Researcher: A phenylalanine on one of the target's helices is surrounded by four side chains of our nanobody. The target is tRNA-dihydrouridine synthase B from Bacteroidota, possibly just one domain of it.

Target sequence: MVGRASFGTPWIFREIKHYLETGEELPKEPFSWYLDVLKQQINQSVNRLDERRGILHSRRHLAATPLFKGIPDFKSTRIAMLRANTMDELFEIMDGIEEKFGLR

Starting nanobody: QVQLQESGGGLVQAGGSLRLSCTTSGLDLDSANLSWFRQAPGEEREFVGAIIWSDGATDYADSVKGRFTISRDNAKNTFYLQMNSLKTEDTAVYYCAAVDIILFLLGRPEAYWGQGTQVTVSS

Computed backbone of the complex, before any changes:
């Protein structure tokens, strides 16, 4: 279970400590795993703040993520995600990405 | 631009106390893991403790547990290392460090380090 509401789990402390000590990064995961991380971050931000501010806060991670790098013809989908104003709108776009771009 | 700046280091007698501060700027604290490390001359850098800014959860190295406490001040974008019952083996340069947890989980980790502050514990 990745991307839970609390970042204070022993697992995340251990892995970040290891990264700071050695430079070793987490192993690669399937696309759906990273998408779930982003969705859970968005949900946490919305719950902590409100829908408007939570969505705006989350755009930094959506813009910075390597998750969508290299997908052909992705520009309009990226713009749509960054312009979405509700969690329903944003998640509908995000949930469609794997099928739309054949990423499975 | 992310910046971390330590302050509060100095000379203290064994058994004494000292409080270090790390002021942050340019960092998304809601997703931040904030850590203290230390390095004595000729030694490798050693983990001291960490705090997750959003919920205040902490983790400590066994060597400092019960003596050191990490806390945060939301209004000042600052986290602290309270060091009590200091020992000569606590003498080191203390560094604060930051990692954005979301970027870490997304495979784009970035580590930010302060410049360090000297703590010297005399017997």

Modeller: That is the target's Phe13, numbering sequentially along each chain rather than by an antibody scheme. The binder's CDR2 covers it, while a hydrophobic stretch of CDR3 lies against the target's Ile12, Ile16, Tyr19 and Val37. All structures and binding effects here are computational predictions, with no experimental measurements behind them.

Researcher: Where does p.Ala111Val, in CDR3, land relative to the starting design, our baseline?

Modeller: On par, as predicted. Alanine only grazes the target's Tyr19 and Leu20, and valine rests against both. But the binder's Ala97 and Val99 each lose a contact there, and Pro109 loses its backbone hydrogen bond to Tyr19, so gains and losses may cancel. The baseline stays.

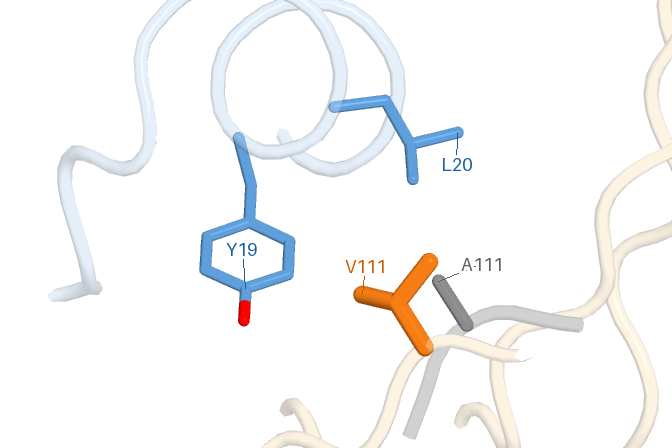
p.Ala111Val beside Tyr19 and Leu20, with the old side chain gray, the new one orange and target residues blue. Only one of the repeated predictions is pictured each time, with dashes for its possible hydrogen bonds; a bond that most other predictions lack is treated as absent in the text.

Researcher: Does p.Leu105Met+p.Leu106Trp, also in CDR3, reduce affinity?

Modeller: Yes, predicted affinity decreases. Leu105 touches the target's Trp11, Ile12 and Val37, whereas methionine keeps only Ile12. Trp106 retains the target's Tyr34 but trades Val37 and Leu38 for Pro66 and Leu67. The leucines probably fit this hydrophobic surface better, though neither replacement can be blamed alone. Both stay leucine.

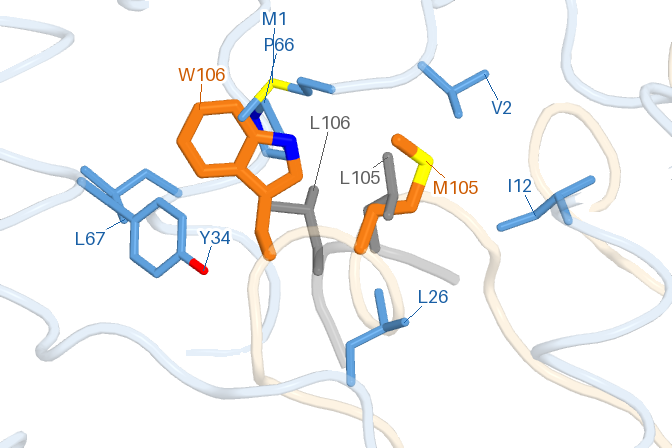
p.Leu105Met+p.Leu106Trp with target Ile12, Tyr34, Pro66 and Leu67.

Researcher: What does p.Asp55Gln, in CDR2, do to complex formation?

Modeller: It is predicted to be favoured, and this variant becomes the baseline. Aspartate hardly reaches the target's Gly8, and glutamine has no stable partner. The binder even loses Asp30's salt bridge to target Arg48 and Ile102's contact with target Phe7, so the contacts do not explain the gain.

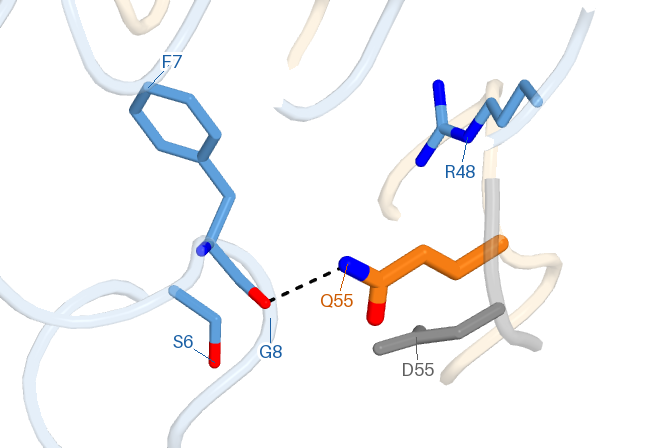
p.Asp55Gln near target Phe7, Gly8 and Arg48.

Researcher: Where does p.Ala97Tyr+p.Gly107Trp, both in CDR3, land?

Modeller: Far below the baseline in the predictions, so it is dropped. Tyr97 meets the target's Leu20 as alanine does. Gly107 skims the target's Glu25 and Tyr34, while tryptophan lies against Lys28 and Tyr34. Elsewhere, contacts come and go. Two large rings may crowd the loop, or it may need glycine's flexibility.

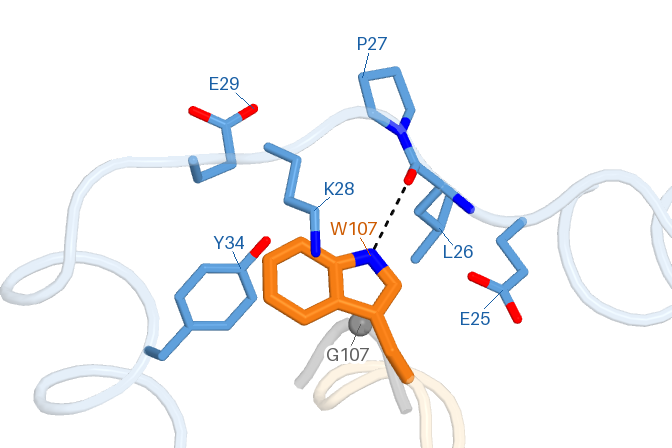
p.Gly107Trp among target Glu25, Lys28 and Tyr34.

Researcher: Does p.Ala57Trp+p.Phe104Trp, spanning CDR2 and CDR3, weaken binding?

Modeller: Yes, modelled affinity falls, and the baseline holds. Position 57 touches the target's Phe13 either way. Trp104 keeps phenylalanine's contacts with the target's Glu15, Ile16, Tyr19 and Leu26 and adds Trp11. The contacts show no clear cause, though the extra bulk may fit poorly.

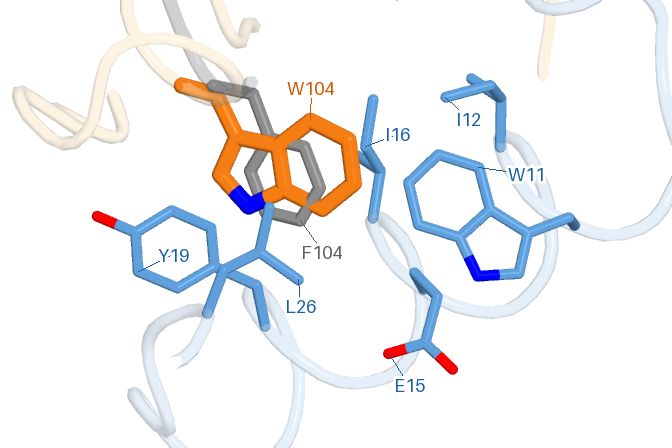
p.Phe104Trp with target Trp11, Glu15, Ile16, Tyr19 and Leu26.

Researcher: What is the outlook for the complex with p.Ser31Trp+p.Ile101Leu, in CDR1 and CDR3?

Modeller: Formation is predicted to be favoured, and both replacements are carried forward. Serine only brushes the target's His61, but tryptophan spreads across Phe7, Gln41, Gln44 and His61. Residue 101 shifts from the target's Ile12 to Phe7. The binder's Ile102 regains Phe7, and Gln55 now hydrogen-bonds to the target's Gly8 backbone. A broad ring plausibly suits that patch of rings and amides, although the two changes share the credit.

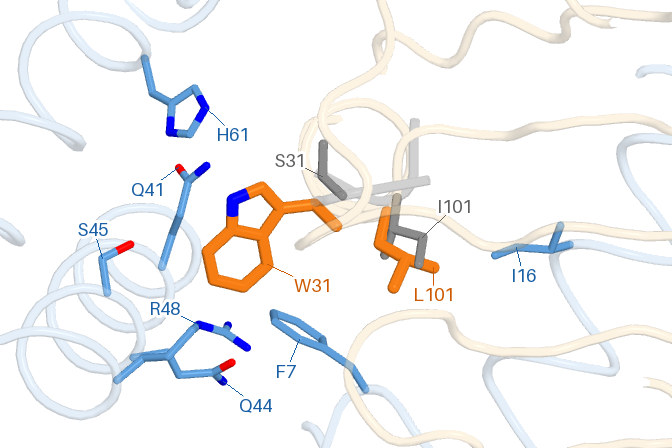
p.Ser31Trp+p.Ile101Leu with target Phe7, Ile16, Gln41, Gln44 and His61.

Researcher: How does p.Asp59Ala+p.Gly107Ser, in CDR2 and CDR3, compare with that baseline?

Modeller: It is computed to land far below, and is set aside. Alanine still touches the target's Phe13. Serine, unlike glycine, hydrogen-bonds to the target backbone at Leu26 and Pro27, but the binder's Leu106 loses target Leu38. The new bonds may pull the loop out of place, or the aspartate may matter more than its contact suggests.

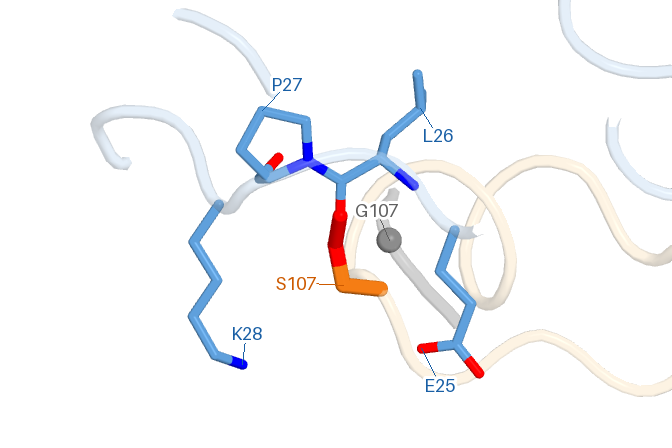
p.Gly107Ser beside target Leu26 and Pro27.

Researcher: Does p.Trp31Ser+p.Glu110Arg reduce affinity?

Modeller: Yes, predicted affinity drops sharply, so the baseline stands. Serine gives up tryptophan's patch on the target and merely skims His61. The binder's Gln55 and Ile102 also lose their recently gained contacts. In CDR3, residue 110 hardly meets the target's Tyr19 with either charge. Losing the ring is the likelier cause, but the charge reversal could contribute.

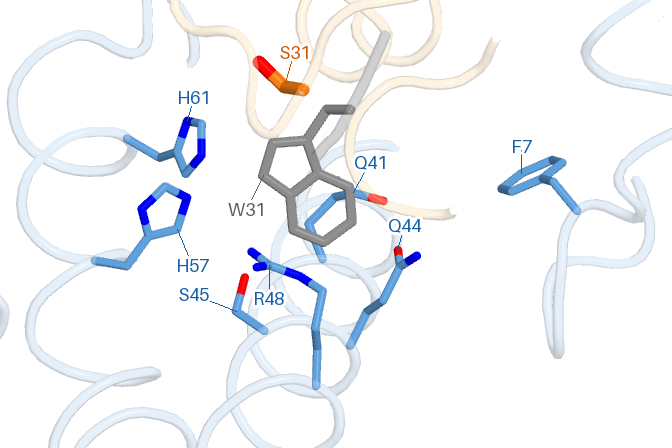
p.Trp31Ser opposite target Phe7, Gln41, Gln44 and His61.

Researcher: And complex formation with p.Leu106Tyr?

Modeller: Predicted to be disfavoured, so leucine stays. Tyrosine keeps the target's Tyr34, Val37 and Leu38, reaches Thr65, Pro66 and Leu67, and hydrogen-bonds to His61 and the Leu38 backbone. However, the binder's Asp28 loses its hydrogen bond to His61, and Trp31 leaves target Gln41 and Gln44. The larger side chain seems to gain contacts at CDR1's expense.

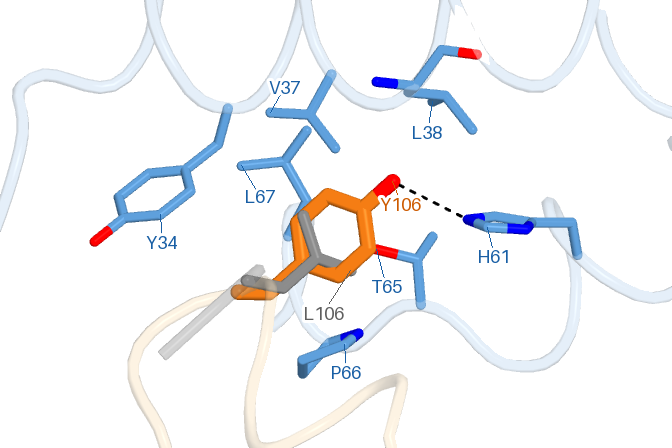
p.Leu106Tyr among target Tyr34, Val37, Leu38, His61 and Pro66.

Researcher: Where does p.Asp59Phe+p.Phe104Ile land?

Modeller: Far below the baseline in the predictions, and it is not kept. Asp59 ordinarily borders the target's Phe13, and Phe104 sits among Ile12, Glu15, Ile16, Tyr19 and Leu26. The variant cannot be placed reliably, so its contacts are unknown. Isoleucine might underfill the ring's site, but either replacement could be responsible.

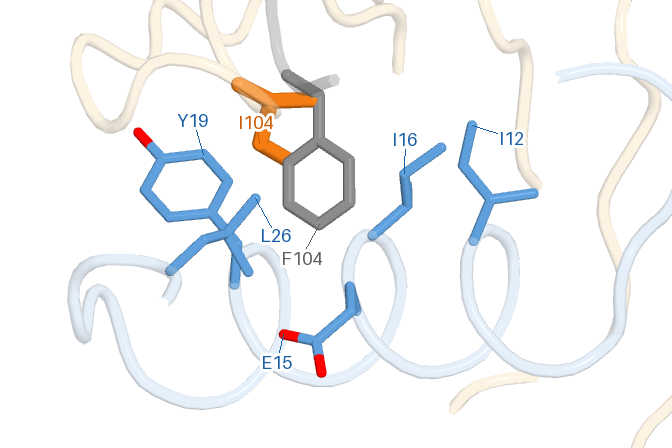
p.Phe104Ile with target Ile12, Glu15, Ile16, Tyr19 and Leu26.

Researcher: Does p.Ala97Ser+p.Arg108Tyr, within CDR3, cost affinity?

Modeller: No, predicted affinity increases, making this the baseline. Serine has less contact with the target's Leu20 than alanine, tyrosine takes over arginine's place on target Pro66, and the binder's Trp31 gains a hydrogen bond to target His61. Aromatic rings stack well on proline, and this removes a positive charge that starts out near the target's Lys69. Either effect could help, as could the serine.

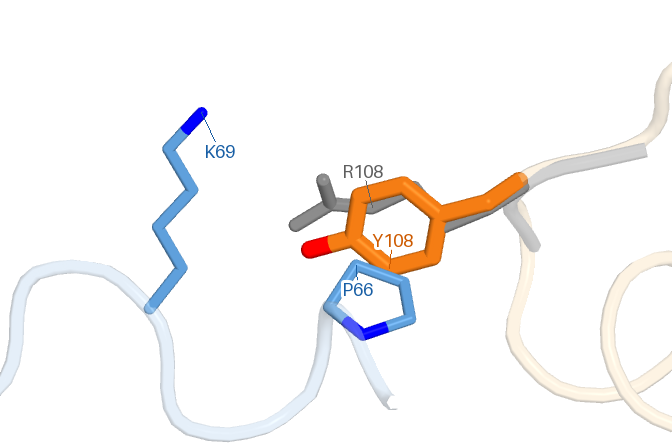
p.Arg108Tyr beside target Pro66 and Lys69.

Researcher: What should we expect of the complex with p.Ser54Asn+p.Leu101Ile?

Modeller: Its formation is predicted to be essentially unaffected, so the baseline remains. CDR2 residue 54 stays at the fringe of the target's Arg48. Leu101 now touches the target's Ile16, and isoleucine adds Phe7 and Ile12, while Trp31 loses its hydrogen bond. Position 101 appears to accept either isomer.

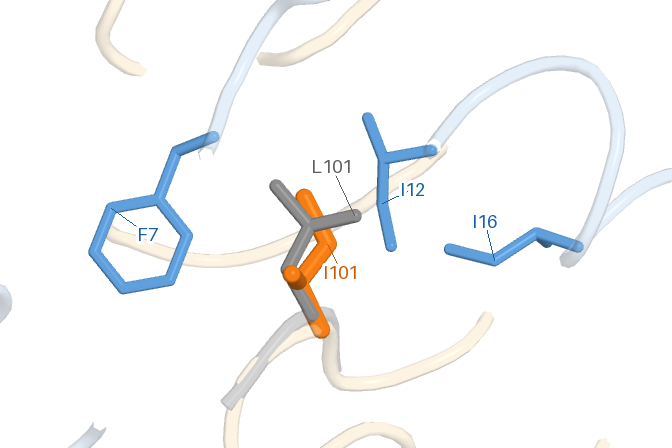
p.Leu101Ile with target Phe7, Ile12 and Ile16.

Researcher: Where does p.Tyr108Ile land?

Modeller: Below the baseline, by prediction, so tyrosine stays. Both side chains touch the target's Pro66, but with isoleucine the binder's Leu103 loses that proline. Target His61 gains a contact from Ile102 and loses Trp31's hydrogen bond. This suggests that the flat ring offers something hydrophobicity alone does not.

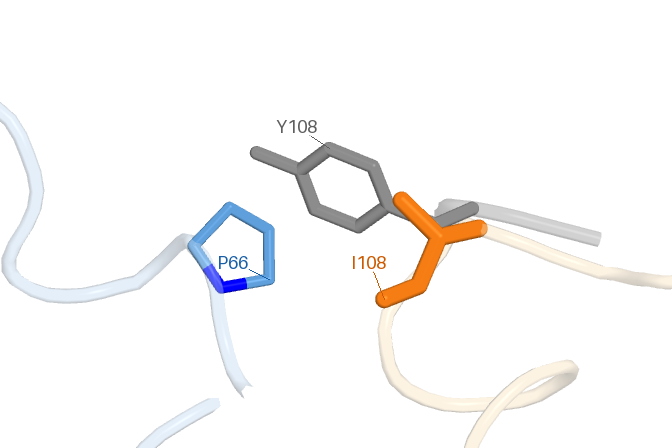
p.Tyr108Ile against target Pro66.

Researcher: Does p.Asp59Tyr+p.Ser97Tyr reduce affinity?

Modeller: Yes, expected affinity falls steeply, and neither is kept. Asp59 adjoins the target's Phe13 and Ser97 grazes Leu20, but with two tyrosines no trustworthy binding arrangement emerges. Each position has now held a ring in two variants that fare badly, always alongside another replacement, so crowding is only a suspicion.

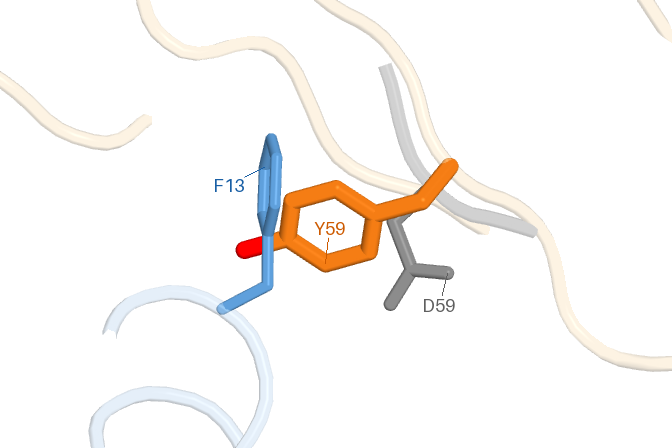
p.Asp59Tyr near target Phe13, with the variant laid onto the earlier design's pose.

Researcher: How does p.Leu103Lys, in CDR3, affect complex formation?

Modeller: It is predicted to be strongly disfavoured, so leucine remains. Leucine rests on the target's Pro66, whereas lysine finds no lasting partner. Some contacts appear elsewhere, but Trp31 loses its hydrogen bond and Ile102 leaves target Val37. A positive charge probably suits this spot poorly, with its nonpolar proline and basic neighbours.

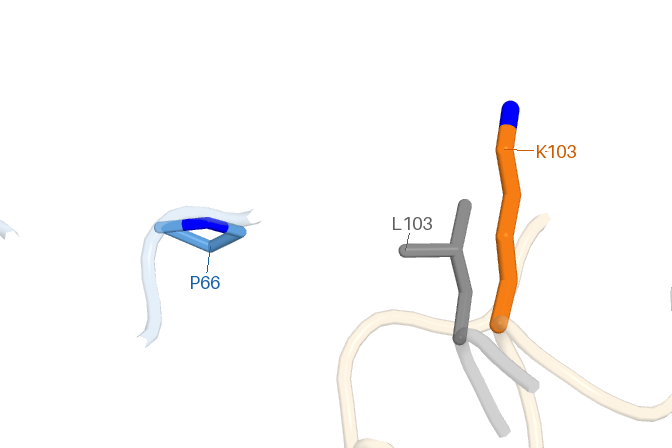
p.Leu103Lys near target Pro66.

Researcher: Where does p.Phe104Trp land on its own?

Modeller: Far below the baseline in the predictions, so phenylalanine is retained. Tryptophan gains the target's Trp11 but loses Tyr19. The binder's Leu105 loses target Trp11 and Ile12, and Gln55 loses its hydrogen bond to the target backbone. The larger ring seems to displace its neighbour, which could also account for its earlier paired result.

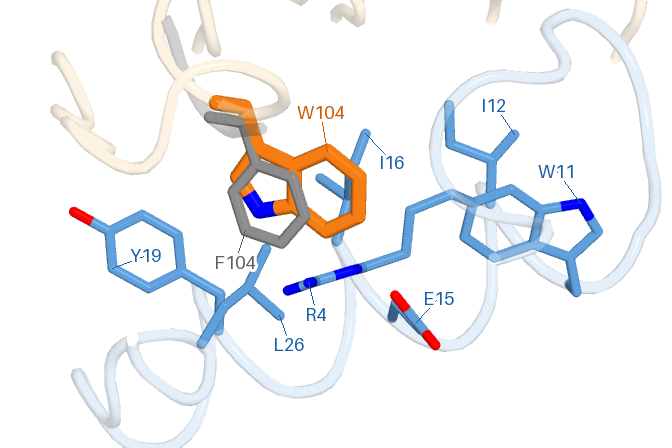
p.Phe104Trp among target Trp11, Ile12, Glu15, Ile16 and Leu26.

Researcher: Does p.Gln55Tyr reduce affinity?

Modeller: Yes, modelled affinity decreases greatly, and glutamine stays. The hydrogen bond to the target's Gly8 backbone gives way to contacts with Phe7, Gln41 and Gln44. That is the patch the binder's Trp31 covers in the baseline, so tyrosine may be drawing the nanobody into a less favourable position.

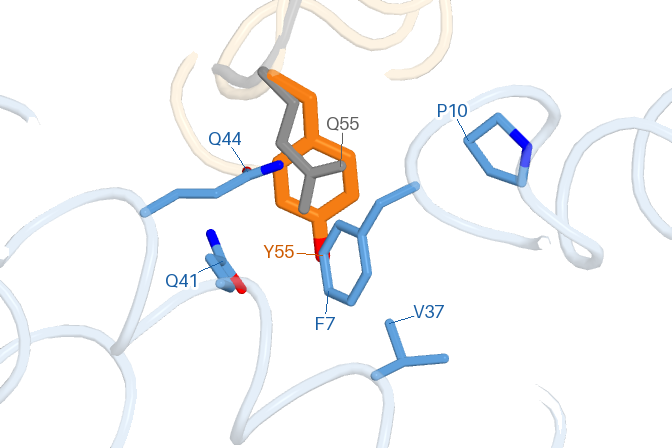
p.Gln55Tyr with target Phe7, Gln41 and Gln44, the old binder laid onto the new pose.

Researcher: What about complex formation with p.Asp28Gln, in CDR1?

Modeller: Predicted to be strongly disfavoured, so aspartate stays. It forms a salt bridge with the target's Arg60 and a hydrogen bond with His61. The glutamine variant has no dependable placement, leaving its contacts unknown. A neutral amide cannot form that salt bridge, which suggests the charge matters.

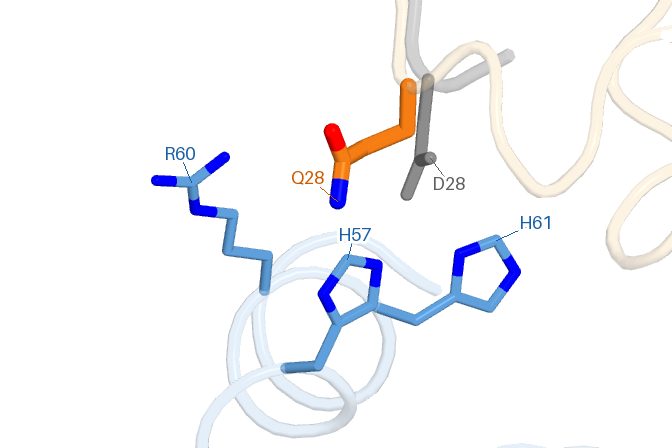
p.Asp28Gln with target His57, Arg60 and His61.

Researcher: Which design comes out best overall?

Modeller: The one carrying p.Ser31Trp+p.Asp55Gln+p.Ala97Ser+p.Ile101Leu+p.Arg108Tyr. It is predicted to bind far better than the start, with a confidently modelled interface.

Final nanobody: QVQLQESGGGLVQAGGSLRLSCTTSGLDLDWANLSWFRQAPGEEREFVGAIIWSQGATDYADSVKGRFTISRDNAKNTFYLQMNSLKTEDTAVYYCSAVDLILFLLGYPEAYWGQGTQVTVSS

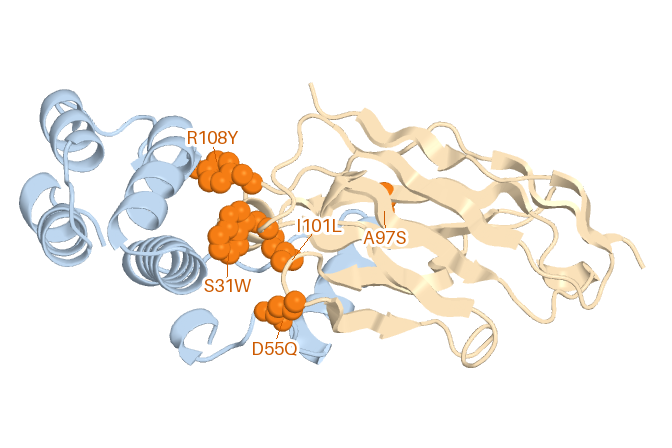
The whole final complex, with the target pale blue, the binder pale orange and side chains that differ from the start as orange spheres.

Researcher: So what does this target want from a binder?

Modeller: The predictions favour a closely fitted hydrophobic CDR3. That means Phe104 between the target's Ile12 and Tyr19, leucines at 105 and 106 around target Val37, and Leu103 and Tyr108 on target Pro66, with leucine or isoleucine at 101. In CDR1, they favour a negative charge at 28 facing the target's Arg60, and probably tryptophan at 31 over Phe7, Gln41 and Gln44. In CDR2, Gln55 reaches the target's backbone while positions 50, 52, 57 and 59 surround Phe13.

They argue against larger rings at binder positions 104 and 106, tyrosine at 55, lysine at 103 and isoleucine at 108. Keeping Asp59, Gly107 and a small residue at 97 looks prudent, though that rests on paired replacements. Above all, they favour side chains that add contact without unseating their neighbours.